# A nanobody against a polyamine-transporting ATPase

The starting design was a 123-residue nanobody that laid its three CDR loops and one framework face across a helix and the adjoining loops of its target, a polyamine-transporting ATPase from Firmicutes bacterium CAG:449. All structures and binding effects described here were computed, not measured.

Target sequence, possibly a single domain: MSPQETAVALNLTVKENLEFFKDIYNVSDENDINNLIKIFKFEEILNKKAKTLSGGYQRRLSIAVTLLSKPKVIFLDEPTLGLDVLARRELWNIIKSIKNKCTIVLTSHYLEEIEALCDRVAILAKGNLLKIGTVNEIKKETNKNTFEEAFISIVEEK

Starting nanobody, numbered sequentially rather than by an antibody scheme: QVQLQESGGGLVQAGGSLRLTCALSERINSLSLLGWFRQPPGKEREFVASLAINNGRTHYTDSVKGRFTISRDNAENTLYLQMNSLKTEDTAVYYCAALRVPSGGTLRFEEYWGQGTQVTVSS

This is the structural model for those sequences.
């Protein structure tokens, strides 16, 4: 693994990350940067280097930089892994607030996170698609009262 | 691995000029953005100027606008910073930096830094 490959530029400030990626992605509207600063709550840390931020704020910055490219789809791989309860809940709220801007494909082993964030769920085991649908559809199809019970039922049926 | 090497620093009187040079070990067009940063004595590193490779956009910190010019020479694989009307507050170690965002929409990017060159502006 190259030590220079990161989700954000660690030796640049929050502001520098946002401005440089705005330029790289050829974004001309300054309102896009200002809106991201507000959504992700960067106001008080704009001049801090990314390497000094908590893991939760580094993940916020990575997502914000990605949104500058105005993607149709973003991929979030285990977005709250390793975060404490408060940081996880704060990132959940941010993810909810950006759902109308693009399609979010999210992976997680945390079933409460899937229930809190996802409109539709795909359950995979060893590369095979076992089930797809809303949480409610999956619970009904397995005749289970909780999503956790439904998930276990589907995975263990193999 | 991109290597960056600054040169052209030195001692200059206020009002004078210097041109900083940054030699790169790879072609400029393989990179996404080039920039200059500086670290004044006892202060944190700060942004000076940047040049986006794909569209030529430049940006400057307010304190250097109209006095400093960032430019490049693709044939020589070289980034420049022309510094005119120098002030004592421009005294700092100047660093060049490069960013590469791999094609294909990845969230990962690479950052590379030079070792720095000292610029001292005397009154």
């Amino acid at each position: 693994m190259s030590p220079q490959e990161t989700a954000v530029a660690l030796n640049l400030t929050v502001k520098e990350n946002l401005e440089f990626f705005k330029d790289i992605y050829n974004v001309s509207d300054e309102n896009d940067i200002n809106n991201l600063i507000k959504i992700f709550k960067f106001e008080e840390i704009l001049n801090k280097k990314a390497k000094t931020l908590s893991g939760g704020y580094q993940r916020r910055l990575s997502i914000a930089v990605t949104l500058l490219s105005k993607p149709k789809v973003i991929f979030l791989d285990e977005p709250t892994l390793g975060l404490d309860v408060l940081a996880r809940r704060e990132l959940w709220n941010i993810i909810k607030s950006i759902k109308n801007k693009c399609t979010i494909v999210l992976t997680s082993h945390y079933l409460e996170e899937i229930e809190a964030l996802c409109d539709r769920v795909a359950i995979l085991a060893k590369g095979n698609l076992l089930k797809i649908g809303t949480v409610n559809e999956i619970k009904k199809e397995t005749n289970k009262n909780t999503f956790e019970e439904a998930f276990i039922s589907i995975v263990e049926e193999k | 691995q991109v290597q960056l090497q600054e040169s052209g620093g030195g001692l200059v009187q206020a009002g004078g000029s210097l041109r900083l040079t940054c030699a790169l070990s790879e072609r400029i067009n393989s990179l996404s953005l080039l920039g200059w940063f500086r670290q004044p004595p006892g202060k944190e590193r700060e942004f000076v100027a940047s040049l986006a490779i794909n569209n030529g956009r430049t940006h400057y910190t307010d304190s250097v606008k109209g006095r400093f010019t960032i430019s490049r020479d693709n044939a020589e694989n070289t980034l420049y910073l022309q510094m005119n009307s120098l002030k004592t507050e421009d005294t700092a170690v100047y660093y060049c930096a490069a960013l590469r965002v791999p094609s294909g929409g990845t969230l990962r990017f690479e950052e590379y830094w030079g070792q720095g060159t000292q610029v001292t502006v005397s009154s």

Hydrophobic binder side chains covered target Leu12, Phe20, Phe21 and Ile24. On one flank, CDR2 formed hydrogen bonds around target Asp23 and Asn26. On the other, CDR3 ran along the target loop from Ala7 to Asn11. Each mutant carried one or more edits to the best binder so far, called the incumbent.

## CDR3 and the target's N-terminal stretch

Phe109→Val was predicted to be helpful, and the mutant became the incumbent. The CDR3 phenylalanine had rested against target Ala7, Val8 and Phe21. Valine kept these partners and added Ala9, suggesting that a compact hydrophobic group fitted this loop better than a ring.

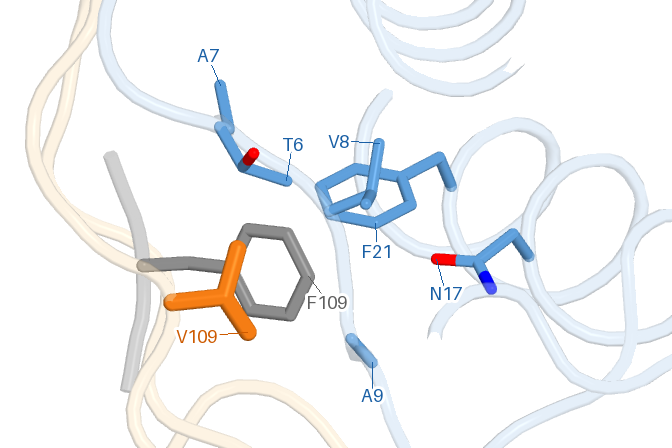
Phe109→Val beside target Ala7, Val8, Ala9 and Phe21, with the old side chain gray, the new one orange and target residues blue. Throughout, dashed lines are the polar contacts of just the one model drawn; the description keeps to bonds found in a majority of the models.

Thr106→Lys was predicted to be harmless but no help, and was dropped. Threonine had grazed target Gln4, and lysine merely brushed Pro3. Binder His59 lost its hydrogen bond to target Asp23, and binder Val109 its contact with Ala7, at no evident cost.

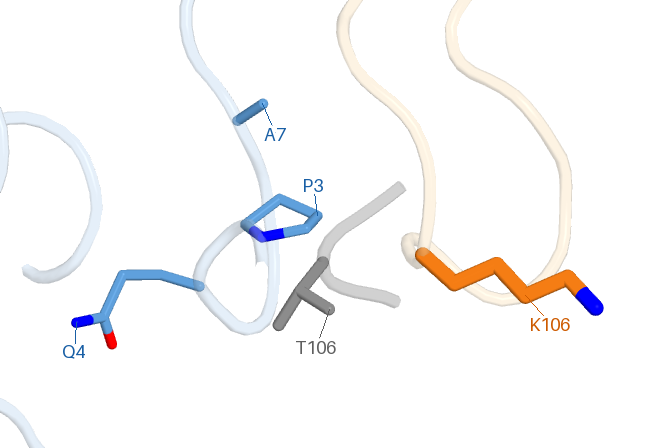
Thr106→Lys near target Pro3, Gln4 and Ala7.

## CDR1 over the helix

Together, Leu33→Trp and Pro102→Ser were predicted to be helpful, and both joined Val109 in the incumbent. In CDR1, tryptophan covered target Phe20 and Ile24 as leucine had, perhaps more fully with its broad ring. CDR3 position 102 had no lasting target contact before or after. Binder Leu107 gained target Val65, while some framework and CDR2 contacts lapsed. Neither edit could be credited alone.

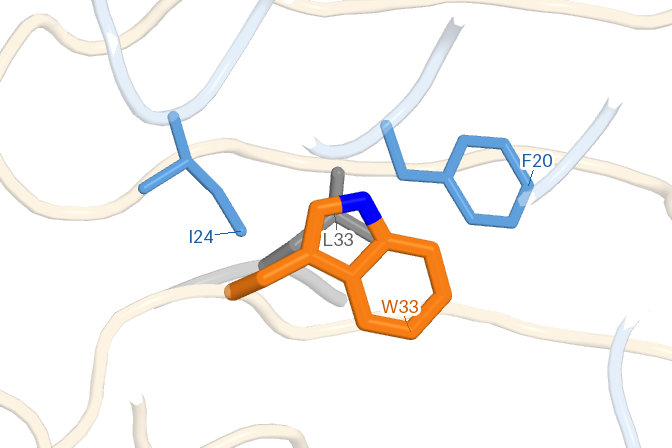
Leu33→Trp with target Phe20 and Ile24.

## Polar and nonpolar contacts of CDR3

Glu111→Leu was predicted to be severely harmful. Glutamate had lain against target Ala9 and Asn11, hydrogen-bonding to the Asn11 side chain and the backbone of Leu10 and Asn11. A leucine side chain cannot form such bonds, but the mutant could not be placed reliably on the target, so the cause remained uncertain.

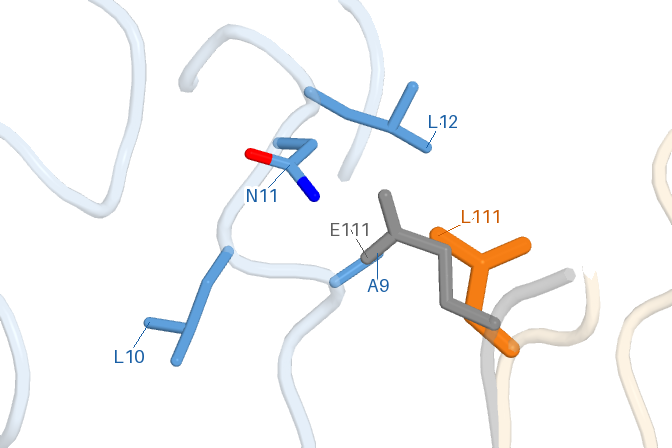
Glu111→Leu beside target Ala9, Leu10, Asn11 and Leu12.

The prediction for Leu107→Glu was harmful. Leucine's contacts with target Phe21 and Val65 gave way to a hydrogen bond with Tyr25, and binder Phe37 and Phe47 came off target Phe20. The new bond probably did not repay the cost of bringing a charge to a hydrophobic patch.

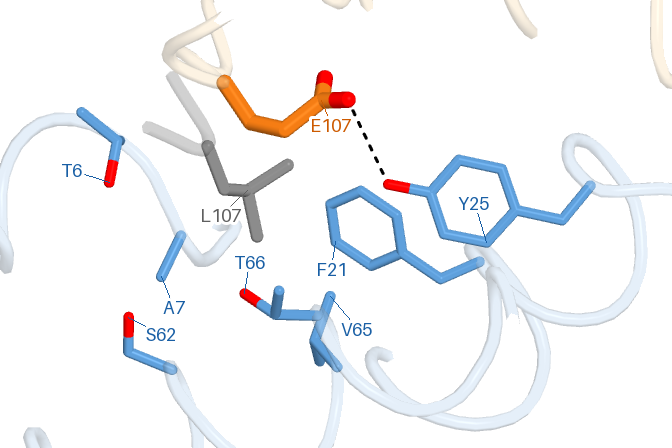
Leu107→Glu among target Phe21, Tyr25, Val65 and Thr66.

## Along the helix to its end

The CDR2 pair Ser50→Val and Ala52→Arg was predicted to be very harmful. Valine settled on target Phe20, which serine had only skimmed. Arginine replaced alanine's contact with target Asp23 by a hydrogen bond to its backbone and leaned on Ile24, while binder Asn55 lost its hold on Asp23 and Asn26. The larger residues may have crowded their neighbours, though the blame could not be divided.

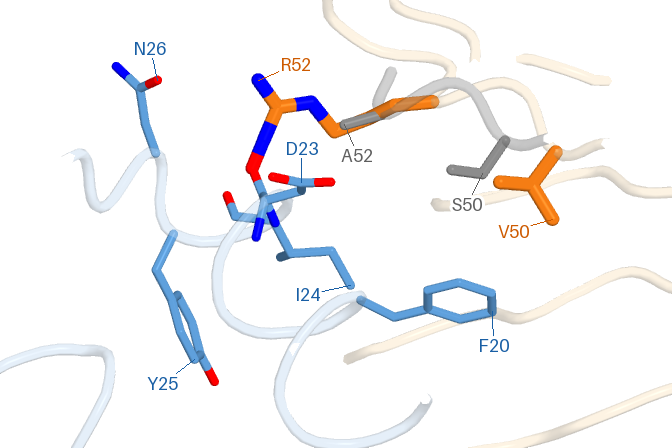
Ser50→Val and Ala52→Arg with target Phe20, Asp23, Ile24 and Asn26.

Val101→Gly came out as harmless in the prediction, leaving the incumbent unchanged. The CDR3 valine had pressed against target Phe21, which glycine hardly reached. Either that contact mattered little, or gains elsewhere, such as binder Leu99 meeting target Leu12, offset it.

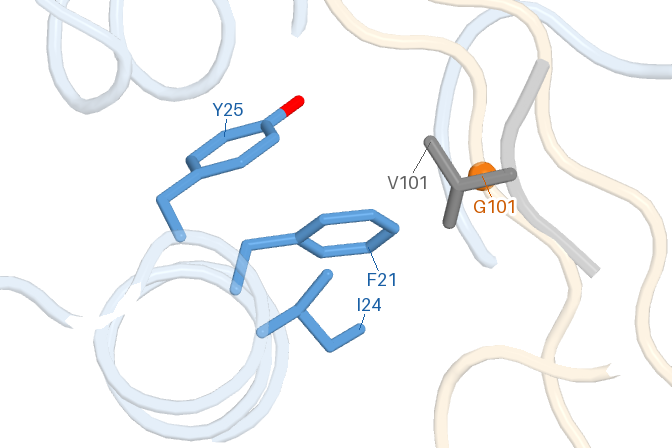
Val101→Gly near target Phe21, Ile24 and Tyr25.

Arg57→Val was predicted to be harmless, with no gain to carry forward. The CDR2 arginine had formed a salt bridge with target Asp23 and hydrogen bonds to Asn26 and the Val27 backbone. Valine kept only a faint touch on Asp23. Exposed polar bonds compete with water, so this network may have been worth less than it appeared.

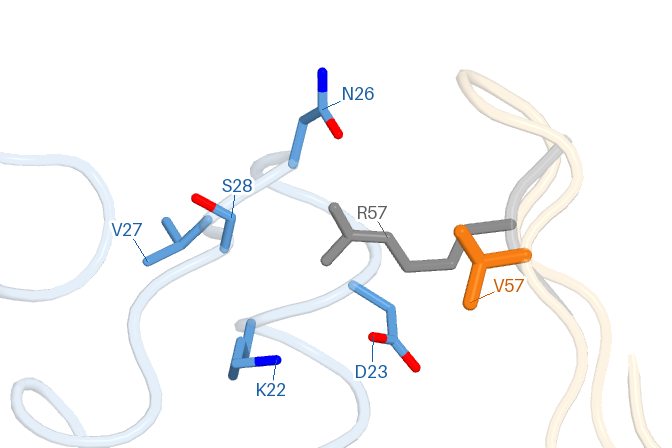
Arg57→Val beside target Asp23, Asn26 and Val27.

At the same position, Arg57→Asn was predicted to be harmful. Of arginine's contacts, asparagine retained only the hydrogen bond to target Asn26. Since valine had kept even less without penalty, the contacts did not explain the result.

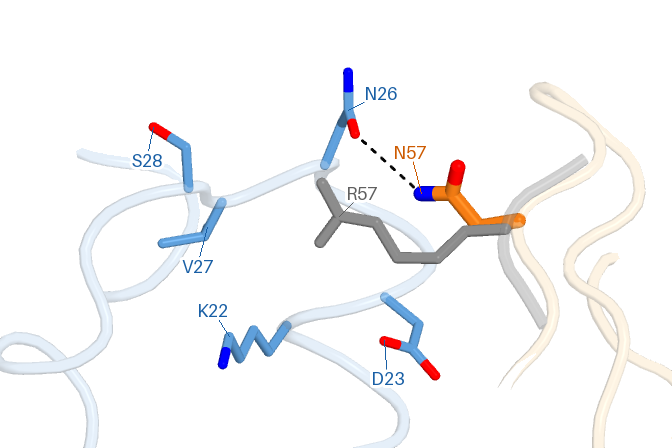
Arg57→Asn beside target Asp23, Asn26 and Val27.

## The rim and the hydrophobic centre

Gly105→Leu was predicted to be neutral and was not kept. Leucine lay against target Phe75, a strand residue that the CDR3 glycine had scarcely met. This extra hydrophobic contact apparently added little.

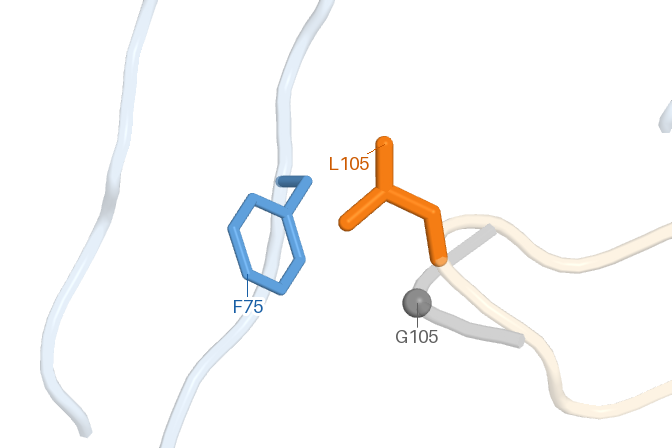
Gly105→Leu with target Phe75.

For Ser50→Asp, the predicted effect was strongly harmful. Serine had sat lightly by target Phe20 and Asp23, whereas aspartate found no stable partner. Binder Phe37 and Phe47 also lost target Phe20, and binder Trp33 lost Ile24. A carboxylate was probably ill suited to a spot between an aromatic ring and another acid.

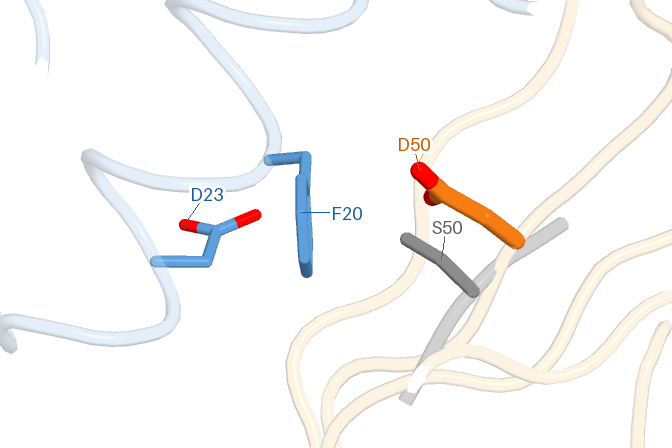
Ser50→Asp near target Phe20 and Asp23.

A mutant combining Arg57→Lys with Leu107→Phe was predicted to be harmful. Lysine kept the hydrogen bond to target Asn26 but, despite its charge, lost the Asp23 salt bridge, along with the bond to Val27. Phenylalanine retained target Phe21 and Val65 and added Ala7. Either edit, or both, could have been responsible.

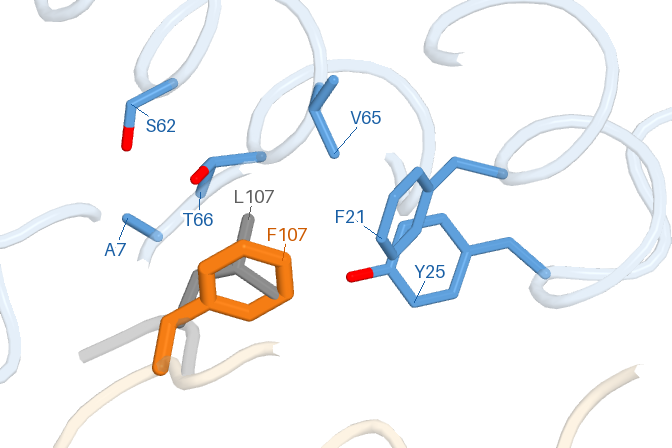
Leu107→Phe among target Ala7, Phe21 and Val65.

Val101→Leu was predicted to be harmful. Leucine reached beyond valine's partner, target Phe21, to Phe20 and Ile24. Meanwhile binder Ser32 and Trp33 lost Ile24, and binder Phe37 lost Phe20. The longer side chain seemed to win its contacts by displacing others.

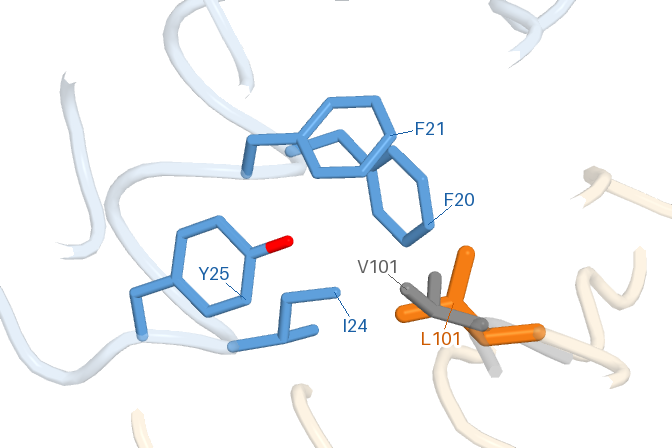
Val101→Leu with target Phe20, Phe21 and Ile24.

## CDR3 from base to tip

Arg57→Tyr together with Glu111→Asn was predicted to be severely harmful. The edits replaced the side chains bonded to target Asp23, Asn26 and Val27 on one flank and to Leu10 and Asn11 on the other. No dependable binding geometry emerged, so there were no new contacts to interpret, and neither edit could be singled out.

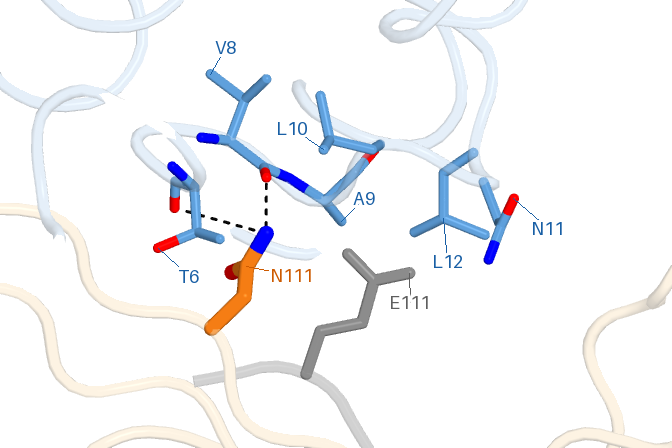
Glu111→Asn beside target Ala9, Leu10 and Asn11.

Gly105→Tyr made no appreciable predicted difference, and glycine stayed. Tyrosine turned a glancing approach to target Phe75 into a steady contact, as leucine had. Neither an aromatic nor an aliphatic group seemed to profit from that surface.

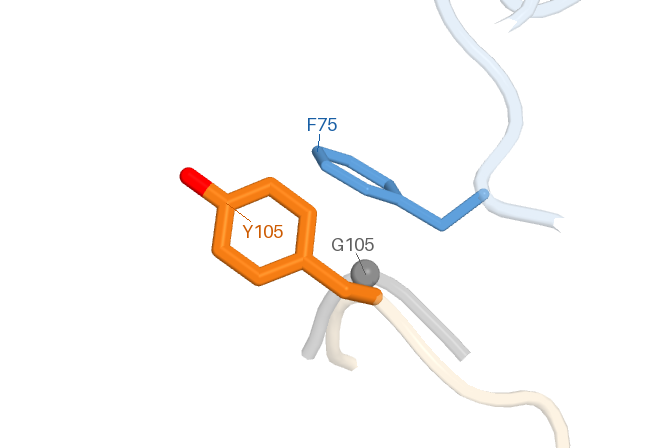
Gly105→Tyr with target Phe75.

The edit Val101→Met was harmful by prediction. Methionine added target Phe20 to valine's contact with Phe21, but binder Ser32, Trp33 and Phe37 suffered the same losses as with leucine. Since glycine was tolerated, the pattern suggested an upper limit on size at this position.

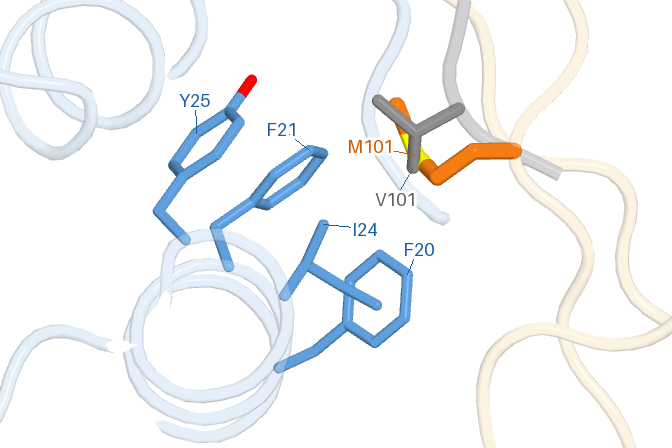
Val101→Met with target Phe20, Phe21 and Ile24.

Glu111→Gly was predicted to be harmless, though it did not displace the incumbent. Glutamate's bonds to target Leu10 and Asn11 vanished, and the nanobody shifted, leaving glycine in faint contact with target Gln4, Glu5 and Val8. Binder Phe37 moved from target Phe20 to Val8 and Asn11, and binder Glu44 formed a salt bridge with target Lys51. Glutamate was thus not indispensable. Removing the side chain may have allowed a compensating fit that was unavailable with leucine.

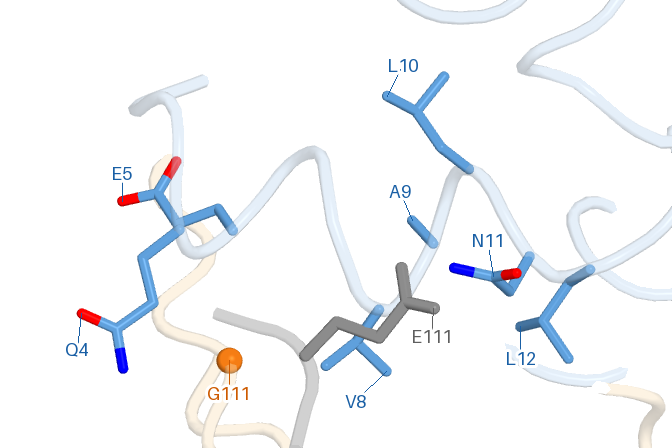
Glu111→Gly near target Gln4, Glu5, Val8, Leu10 and Asn11.

## CDR1 and the edge of CDR3

Trp33→Tyr with Arg108→Lys was predicted to be harmful. Tyrosine kept target Phe20 but gave up Ile24. Lysine formed a salt bridge with target Glu5, where arginine had lacked a regular partner, and binder Leu107 lost target Val65. The lost hydrophobic cover may have outweighed the new ion pair, but the edits were not tested apart.

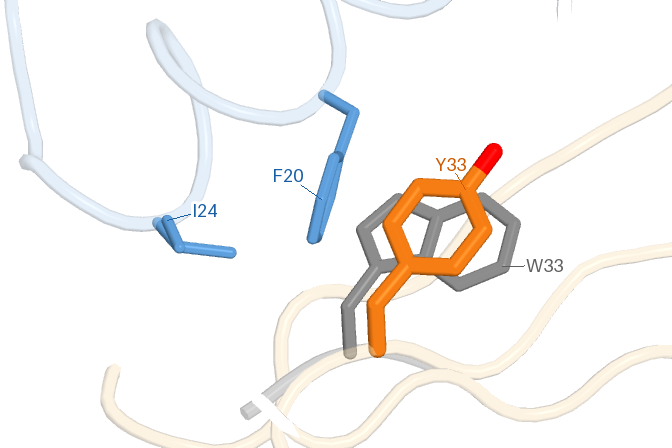
Trp33→Tyr with target Phe20 and Ile24.

## The interface as a whole

The best design carried Phe109→Val, Leu33→Trp and Pro102→Ser, and was predicted to be far better than the starting nanobody, with a confidently modelled interface.

Final sequence: QVQLQESGGGLVQAGGSLRLTCALSERINSLSWLGWFRQPPGKEREFVASLAINNGRTHYTDSVKGRFTISRDNAENTLYLQMNSLKTEDTAVYYCAALRVSSGGTLRVEEYWGQGTQVTVSS

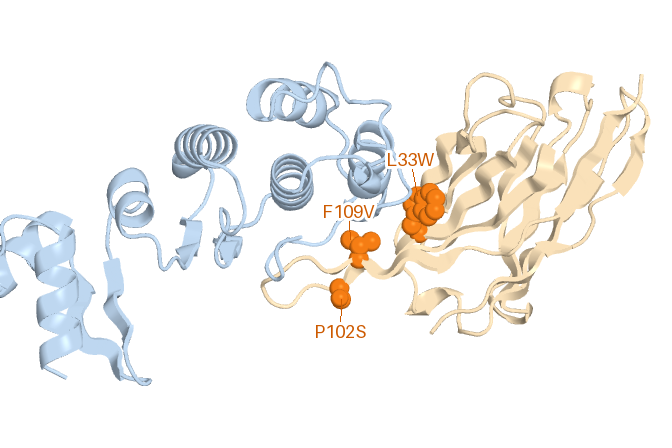
The final complex, with the target pale blue, the binder pale orange and the changed side chains Trp33, Ser102 and Val109 as orange spheres.

The predictions favored a closely fitted hydrophobic centre. Binder Trp33, Phe37, Phe47 and Trp113 supplied aromatic cover for target Leu12, Phe20 and Ile24, although Trp33 was introduced only alongside Ser102. Around target Phe21, they favored modest aliphatic groups on the binder: valine at 109, leucine at 107 and nothing larger than valine at 101.

On the flanks, they favored keeping binder Ser50 and Ala52 small, with Asn55 bonded to the backbone of target Asp23, and keeping binder Glu111 against target Leu10 and Asn11 to preserve this pose. Binder position 57 accepted arginine or valine, and added bulk at 105 or charge at 106 gained nothing. The changes to avoid, by these predictions, were acids at 50 or 107, leucine at 111, asparagine at 57, and larger side chains that gained contacts at their neighbours' expense.